Mutations in a nanobody designed against an Alistipes N-acetyltransferase

Target, an N-acetyltransferase from Alistipes sp.: MAKHNVKNNRDEERYEMEVDGELAVIEYDFPQEGVIVLTHTFVPEHLEGRGLGSELVEAVLGDIRDQGWKMVPQCGFVAHYVQRHPQWEELLYNEVTVE

Starting nanobody, numbered sequentially along the chain: QVQLQESGGGLVQAGGSLRLSCAASGSISSIRDMGWYRQAPGKEREFVAGITRHDYPLYADSVKGRFTISRDNAKNTVYLQMNSLKPEDTAVYYCAVLLRDGPGYGFGANLEYLYWGQGTQVTVSS

Structure prediction before any mutation:
């Protein structure tokens, strides 16, 4: 279970996780209904190494699954995460192979 | 108040090419994604291609490898290069945009959230 609240900010096209007044985010494009493209992940430098990026990715992938969407992990952090956690491979659009 | 002006349609023989353009004007700062749909007589309007504000393209399976979408954000114009045209590509082609503050996430079957051009006829003869 995520320890922090993760919100989908549609106006900014990003997921946001607020930690101690700061935001960790995953930015996206949404070119086609049901297909979300995850483009960038930002975790503030002083929050790195605390597993917050993994917490954010887990929450975002959970929301994508709950929405019934497929995803394209352009972001290297998300792509790497899916490679190490193959249960999320079912969300990949057109069976994109992660590296 | 977004206005969309398409151009580039016409009659072409199978195997030929056409390039469609759609210039947007008016409240253009609200445009998020731009794309193309088509409608053949007696059929539902269907997605052809879309492109995000960061130039991420997506294509319907029926046009992949033959059509290329692009956009020029300085001109607020979206283009559709259509190569290797087939008679089944015959349709009215509609420019479509998705606005930043609209309820839809992207292009798809739910057409209520889209702003449309007037359409341009593409006819592919065999």
């Amino acid at each position: 279970m995520a320890k922090h609240n993760v919100k989908n900010n549609r106006d900014e096209e990003r997921y946001e996780m607020e930690v101690d007044g700061e935001l960790a985010v995953i930015e996206y494009d949404f070119p086609q209904e049901g297909v979300i493209v995850l483009t960038h992940t930002f975790v503030p430098e002083h929050l790195e190494g605390r597993g917050l990026g993994s917490e954010l990715v887990e929450a975002v992938l959970g929301d994508i699954r709950d929405q019934g969407w497929k995803m394209v992990p352009q972001c290297g952090f998300v792509a790497h995460y899916v490679q190490r956690h193959p249960q999320w491979e079912e969300l990949l659009y057109n069976e994109v192979t992660v590296e | 108040q977004v206005q969309l002006q398409e151009s580039g349609g016409g009659l072409v023989q199978a195997g030929g090419s056409l390039r469609l353009s759609c210039a947007a004007s008016g409240s253009i700062s609200s445009i998020r994604d731009m794309g193309w749909y088509r409608q053949a007589p007696g059929k539902e309007r269907e997605f052809v291609a879309g492109i995000t504000r960061h130039d991420y393209p997506l294509y319907a399976d029926s046009v992949k490898g033959r059509f290329t979408i692009s956009r020029d954000n300085a001109k607020n114009t979206v283009y559709l290069q259509m190569n290797s045209l087939k008679p089944e590509d015959t349709a009215v082609y509609y420019c479509a945009v998705l606005l930043r503050d609209g309820p839809g996430y992207g292009f798809g079957a739910n057409l209520e959230y889209l702003y449309w051009g007037q359409g341009t006829q593409v006819t592919v003869s065999s």

Nothing here is measured: all structures and effects on binding come from computational prediction.

Step 1 introduces D33Y in CDR1 and G108T in CDR3. Asp33 lies near the like-charged target Glu13, and Gly108 grazes target Glu33. Computed binding is about unaltered, and neither mutation is kept. Tyr33 hydrogen-bonds to target Glu13 and the Phe30 backbone and packs on Phe30, while Thr108 finds no steady partner. CDR3 loses hydrogen bonds to target Asn8 and Glu33, which may offset the gain.

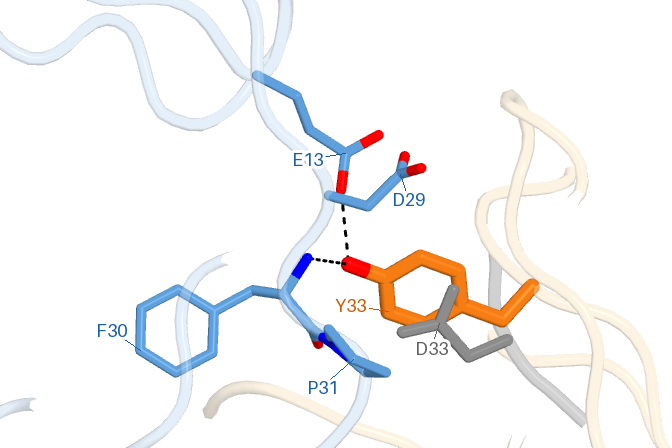
D33Y near target Glu13 and Phe30, with the old side chain gray, the new one orange and target residues blue. Only one of the repeated predictions is pictured each time, with dashes for its possible hydrogen bonds; the description keeps to bonds found in a majority of the models.

Step 2 pairs D33Y with D101N and Y105R in CDR3. Asp33 faces target Glu13, Asp101 has no steady contact, and Tyr105 hydrogen-bonds to target Asn8, Arg10 and Glu33 and packs on Arg10, Phe30 and Trp69. The predicted consequence is improved binding, and this variant becomes the running best. The pose shifts, with Tyr33 engaging target Glu13 and Phe30, and nanobody His54 gaining contacts with target Asp29 and Thr39. Asn101 stays free, and Arg105 packs on target Phe30 and Trp69 despite the nearby positive Arg10. Removing two acids and adding a base plausibly suits this acidic surface, although no mutation is isolated.

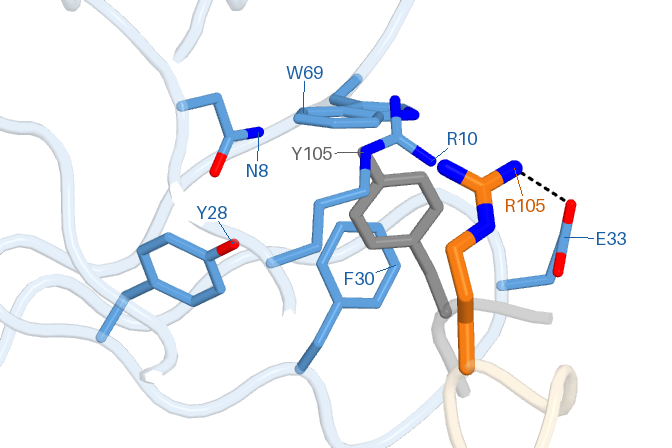
Y105R among target Asn8, Arg10, Phe30, Glu33 and Trp69.

Step 3 makes P57L in CDR2 and G102T in CDR3, where neither residue steadily touches the target. Benchmarked against the running best, the variant ranks higher for predicted binding, and both mutations are carried forward. The new side chains also lack steady partners, so contacts do not explain the gain. Altered loop flexibility is one possibility.

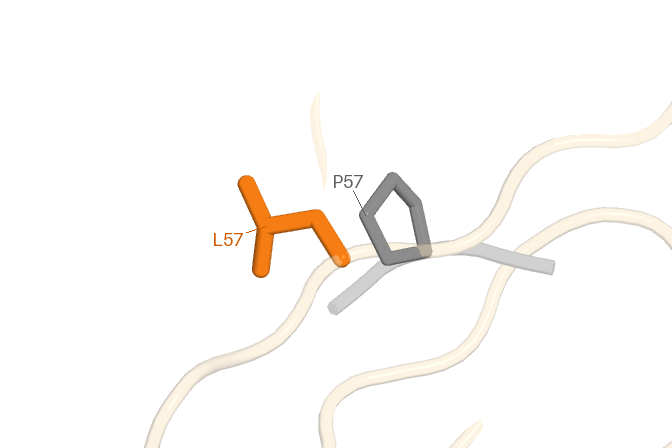
P57L, with no target residue close enough to be drawn.

Step 4 makes R53H in CDR2 and R105N. Arg53 forms salt bridges with target Glu12 and Glu13, while Arg105 now only brushes target Phe30 and Glu33. In modelled binding the variant is impaired, and it is dropped. Asn105 packs on those two residues and adds a backbone hydrogen bond to Glu33, but His53 hardly reaches the target. The lost charge pairing is the likely cost.

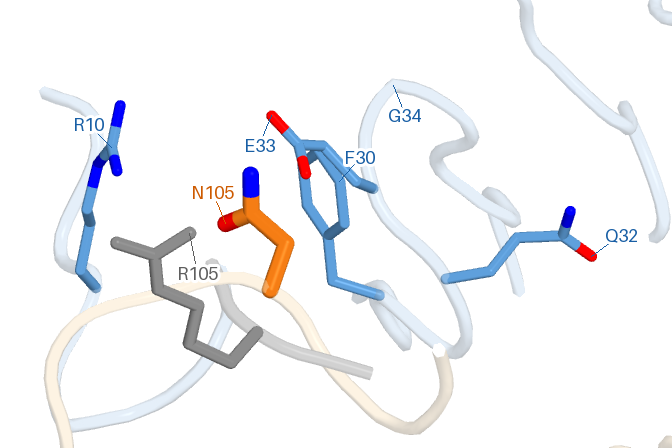
R105N beside target Phe30, Gln32 and Glu33.

Step 5 changes CDR2 with T52H and H54Y. Both original residues hydrogen-bond to and pack on target Asp29. Thr52 also touches target Pro31, and His54 reaches target Tyr28 and Thr39. The mutations greatly weaken predicted binding and are discarded. No reliable pose emerges, but larger rings may crowd the close polar fit around Asp29.

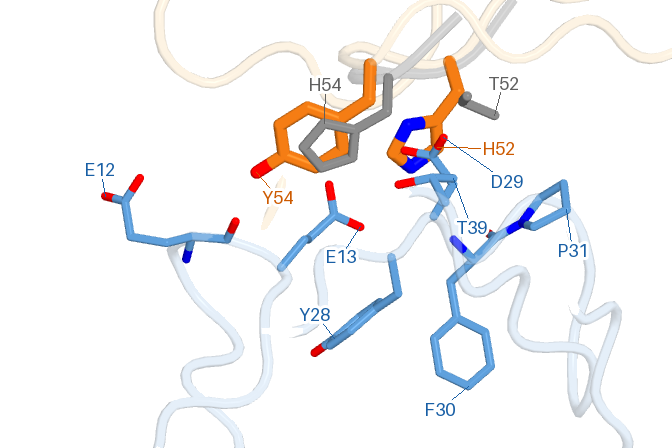
H54Y and T52H, laid onto the earlier design's pose, near target Tyr28, Asp29, Pro31 and Thr39.

Step 6 combines Y33D, R105Y and G108N. Tyr33 holds target Glu13 and Phe30, Arg105 lightly touches target Phe30 and Glu33, and Gly108 has no steady partner. The variant is predicted to bind much worse and is not kept. Tyr105 regains contacts with target Arg10 and Phe30, but Asp33 and Asn108 make no lasting contact. Replacing the tyrosine with an acid near target Glu13 probably outweighs that recovery.

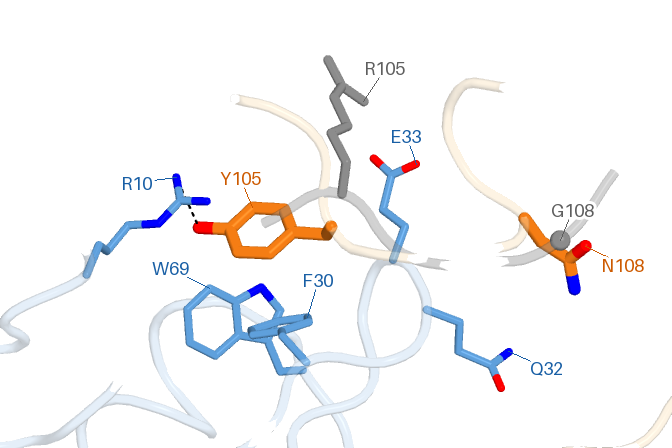
R105Y and G108N near target Arg10, Phe30 and Glu33.

Step 7 tests I28T in CDR1 with R105P and L114F in CDR3. Only Arg105 touches the target, faintly, at Phe30 and Glu33. The computation gives essentially unaltered binding, so the running best stands. Pro105 packs on target Phe30, Gln32 and Glu33, while Thr28 and Phe114 make no steady contact. A positive charge at position 105 thus appears dispensable in this design.

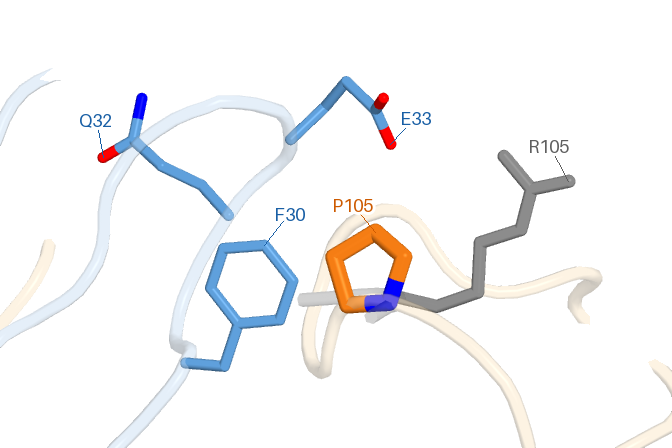
R105P beside target Phe30, Gln32 and Glu33.

Step 8 makes Y33M and, in CDR2, Y56R. Tyr33 bonds to target Glu13 and Phe30, and Tyr56 rests on target Pro31 and Val37. As modelled, the consequence is much worse binding, and both are dropped. Arg56 retains the packing and adds a salt bridge to target Asp29 and a hydrogen bond to Gln74. However, Met33 touches only target Pro31, and nanobody His54 loses its hydrogen bonds to Asp29. The arginine may compete for that acid, while methionine cannot replace tyrosine's hydroxyl.

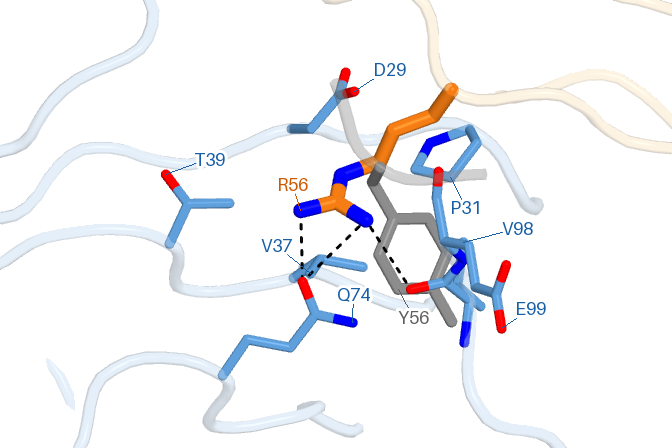
Y56R among target Asp29, Pro31, Val37 and Gln74.

Step 9 combines Y33F with G104A and F107M in CDR3. Tyr33 engages target Glu13 and Phe30, Gly104 grazes that Phe30, and the Phe107 backbone hydrogen-bonds to target Pro31. Against the running best, the variant ranks far lower for predicted binding and is set aside. Its pose is too uncertain to assign contacts. The missing hydroxyl may matter, but either CDR3 mutation could also disturb the loop.

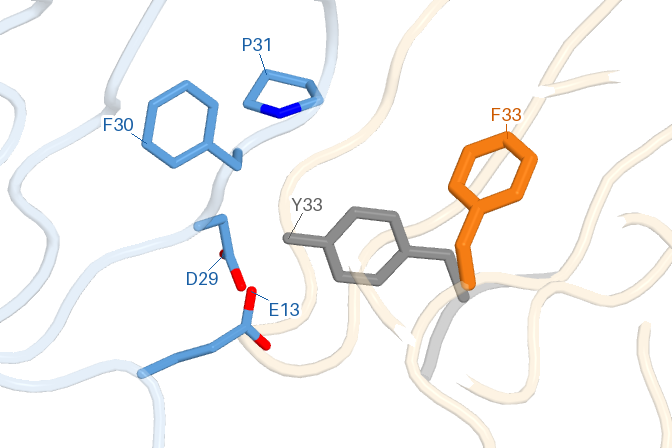
Y33F, laid onto the earlier design's pose, near target Glu13 and Phe30.

Step 10 makes Y33K and, in CDR3, R100N. Tyr33 bridges target Glu13 and Phe30, and Arg100 skims target Asp11 and Glu12. Binding-wise, the variant is predicted to be severely impaired, and it is discarded. The model cannot place it with confidence. Lysine offers Glu13 an opposite charge but lacks a ring for packing, and R100N removes a positive charge beside an acidic loop, so either could contribute.

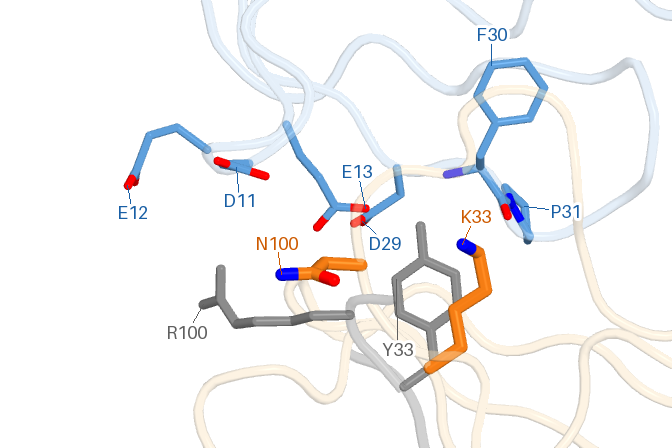
Y33K and R100N near target Asp11, Glu12, Glu13 and Phe30.

Step 11 introduces Y33W and, in CDR2, L58I. Tyr33 packs on and bonds to target Glu13 and Phe30, and Leu58 packs on target Pro31. The pair sharply weakens computed binding and is not retained. Ile58 touches target Pro31 and Gln32, but Trp33 only brushes target Phe30. The bulkier ring seems unable to reproduce tyrosine's hydrogen-bonding geometry.

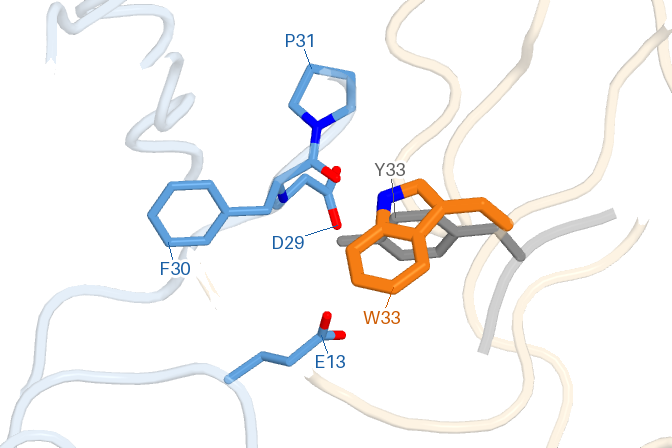
Y33W near target Glu13, Asp29, Phe30 and Pro31.

Step 12 makes D55E and Y56L in CDR2, with F107N. Asp55 is in marginal contact with target Asp29, Tyr56 covers target Pro31 and Val37, and Phe107 bonds to Pro31 through its backbone. The variant is expected to bind far worse, and the running best stays. With no dependable pose, the cause is unresolved. Losing two aromatic rings or extending an acid toward Asp29 could be responsible.

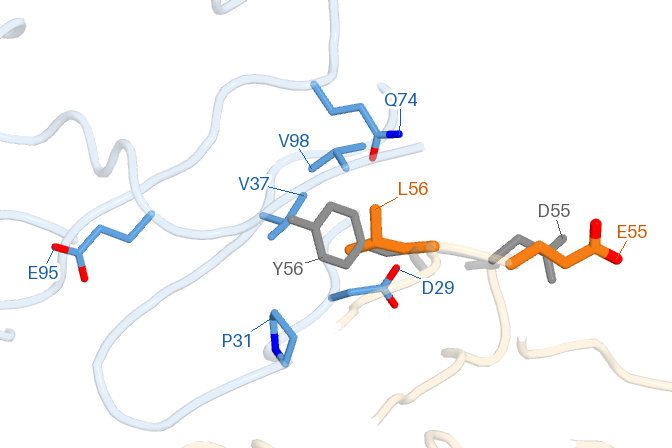
Y56L and D55E near target Asp29, Pro31 and Val37.

Step 13 combines L58M, G108T and L114F. Leu58 packs on target Pro31, while Gly108 and Leu114 have no steady contacts. Computed binding is tighter, and all three enter the running best. Met58 spans target Pro31 and Gln32, Thr108 packs on Gln32 and hydrogen-bonds to the target Glu33 backbone, and Phe114 remains free. Nanobody Asn101 now bonds to target Glu13 and Phe30, and nanobody Arg32 to target Asp11, though Arg53 loses its salt bridge to Glu13. Fuller coverage of the target's Phe30 to Glu33 loop may explain the gain. G108T and L114F each appeared earlier in neutral variants, so neither can be credited alone.

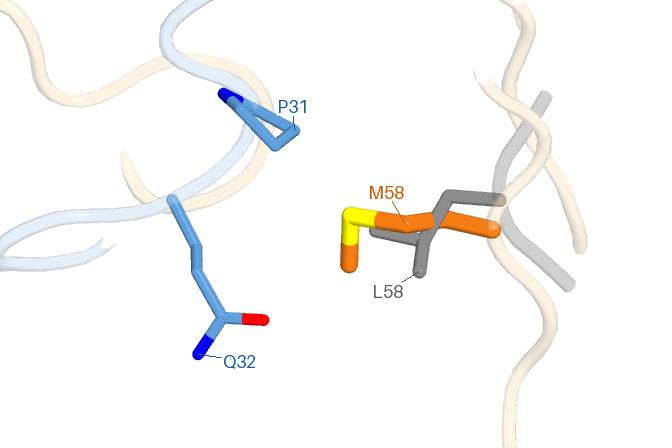
L58M beside target Pro31 and Gln32.

Step 14 makes Y33D, R53K and R105S. Tyr33 holds target Glu13 and Phe30, Arg53 hydrogen-bonds to the target Glu12 backbone, and Arg105 now forms a salt bridge with target Glu33. The predicted consequence is a large loss of binding, and the variant is dropped. Asp33 has no steady partner, Lys53 grazes target Asp29, and Ser105 packs on target Gln32 and Glu33. Nanobody Asn101 also loses its hydrogen bonds, suggesting that the network around target Glu13 comes apart.

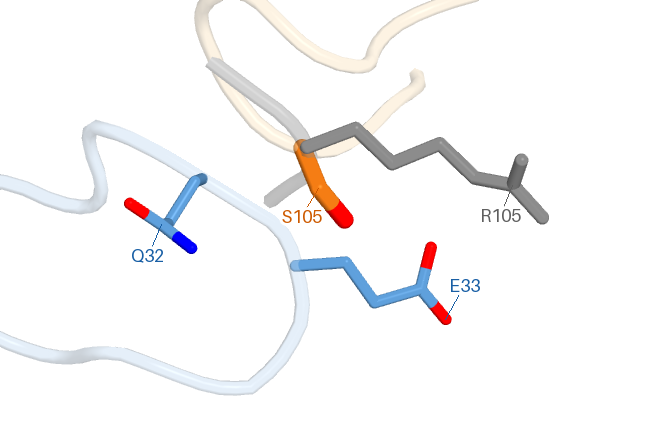
R105S beside target Gln32 and Glu33.

Step 15 introduces Y33K, M58I and T108G. The original residues contact target Glu13 and Phe30, Pro31 and Gln32, and Gln32 and Glu33, respectively. Compared with the running best, the variant ranks far lower for modelled binding and is discarded. Lys33 forms a salt bridge with target Glu13, Ile58 packs on target Pro31 and Val96, and Gly108 has no steady contact. The new charge pair apparently cannot offset the lost hold on target Phe30 and Gln32, or the interactions that Asn101 and Arg105 give up.

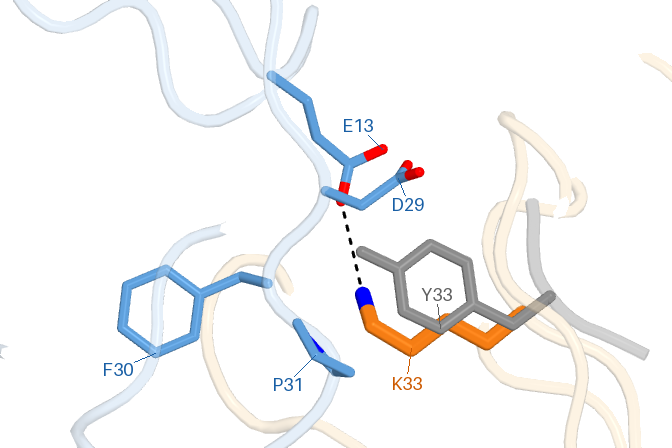
Y33K near target Glu13 and Phe30.

Step 16 reverts three positions with Y33D, R105Y and T108G. Tyr33 engages target Glu13 and Phe30, Arg105 pairs with target Glu33, and Thr108 contacts target Gln32 and Glu33. In predicted binding the variant is heavily impaired, and it is not kept. Tyr105 bonds to target Arg10 and packs on Phe30, Gln32 and Glu33, but Asp33 has no steady contact and Gly108 only skims target Pro31. Asn101 again loses its bonds, which suggests that Tyr33 helps to position it.

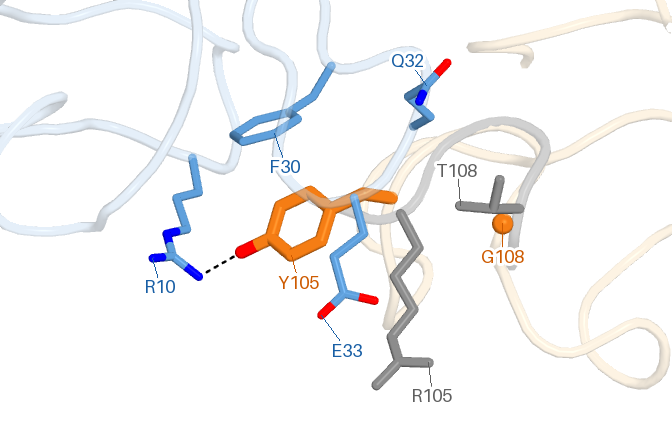
R105Y and T108G near target Arg10, Phe30, Gln32 and Glu33.

The overall best is the step 13 design, carrying D33Y, P57L, L58M, D101N, G102T, Y105R, G108T and L114F. It is predicted to bind far better than the starting nanobody, with moderate confidence in the interface.

Final nanobody: QVQLQESGGGLVQAGGSLRLSCAASGSISSIRYMGWYRQAPGKEREFVAGITRHDYLMYADSVKGRFTISRDNAKNTVYLQMNSLKPEDTAVYYCAVLLRNTPGRGFTANLEYFYWGQGTQVTVSS

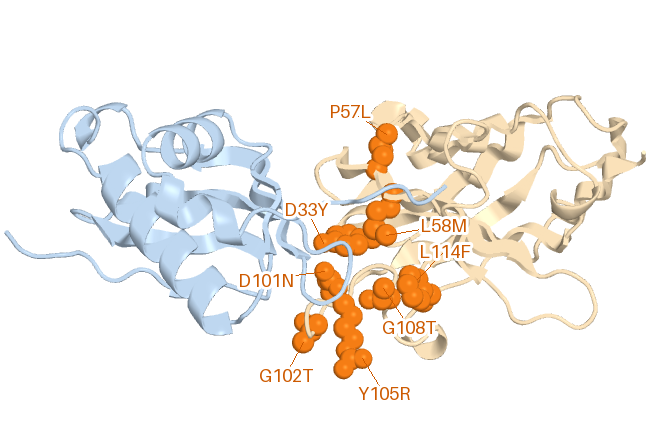
The final complex, with the target pale blue, the nanobody pale orange and side chains that differ from the start as orange spheres.

The predictions favor a binder that meets the acidic target stretch Asp11 to Glu13 and lies along Asp29 to Glu33. At nanobody position 33 they favor tyrosine, which combines a hydrogen bond to target Glu13 with packing on Phe30, supported by neutral, polar Asn101. Every variant that replaces Tyr33, whether with Asp, Met, Phe, Lys or Trp, fares far worse in the model, although each carries other mutations and gaining Tyr33 was not enough in step 1.

Around this center, the predictions favor arginines at nanobody positions 32, 53 and 100 facing the acidic stretch, and the polar Thr52 and His54 at target Asp29. They favor aromatic Tyr56 over target Pro31 and Val37, flexible, nonpolar Met58 over Pro31 and Gln32, and Thr108 at Gln32 and Glu33, with the backbone of nanobody Gly106 and Phe107 bonding to target Phe30 and Pro31. Position 105 appears more tolerant. They argue against an acid facing target Glu13, bulkier rings at positions 52 and 54 together, and new salt bridges gained at the expense of existing packing and hydrogen bonds.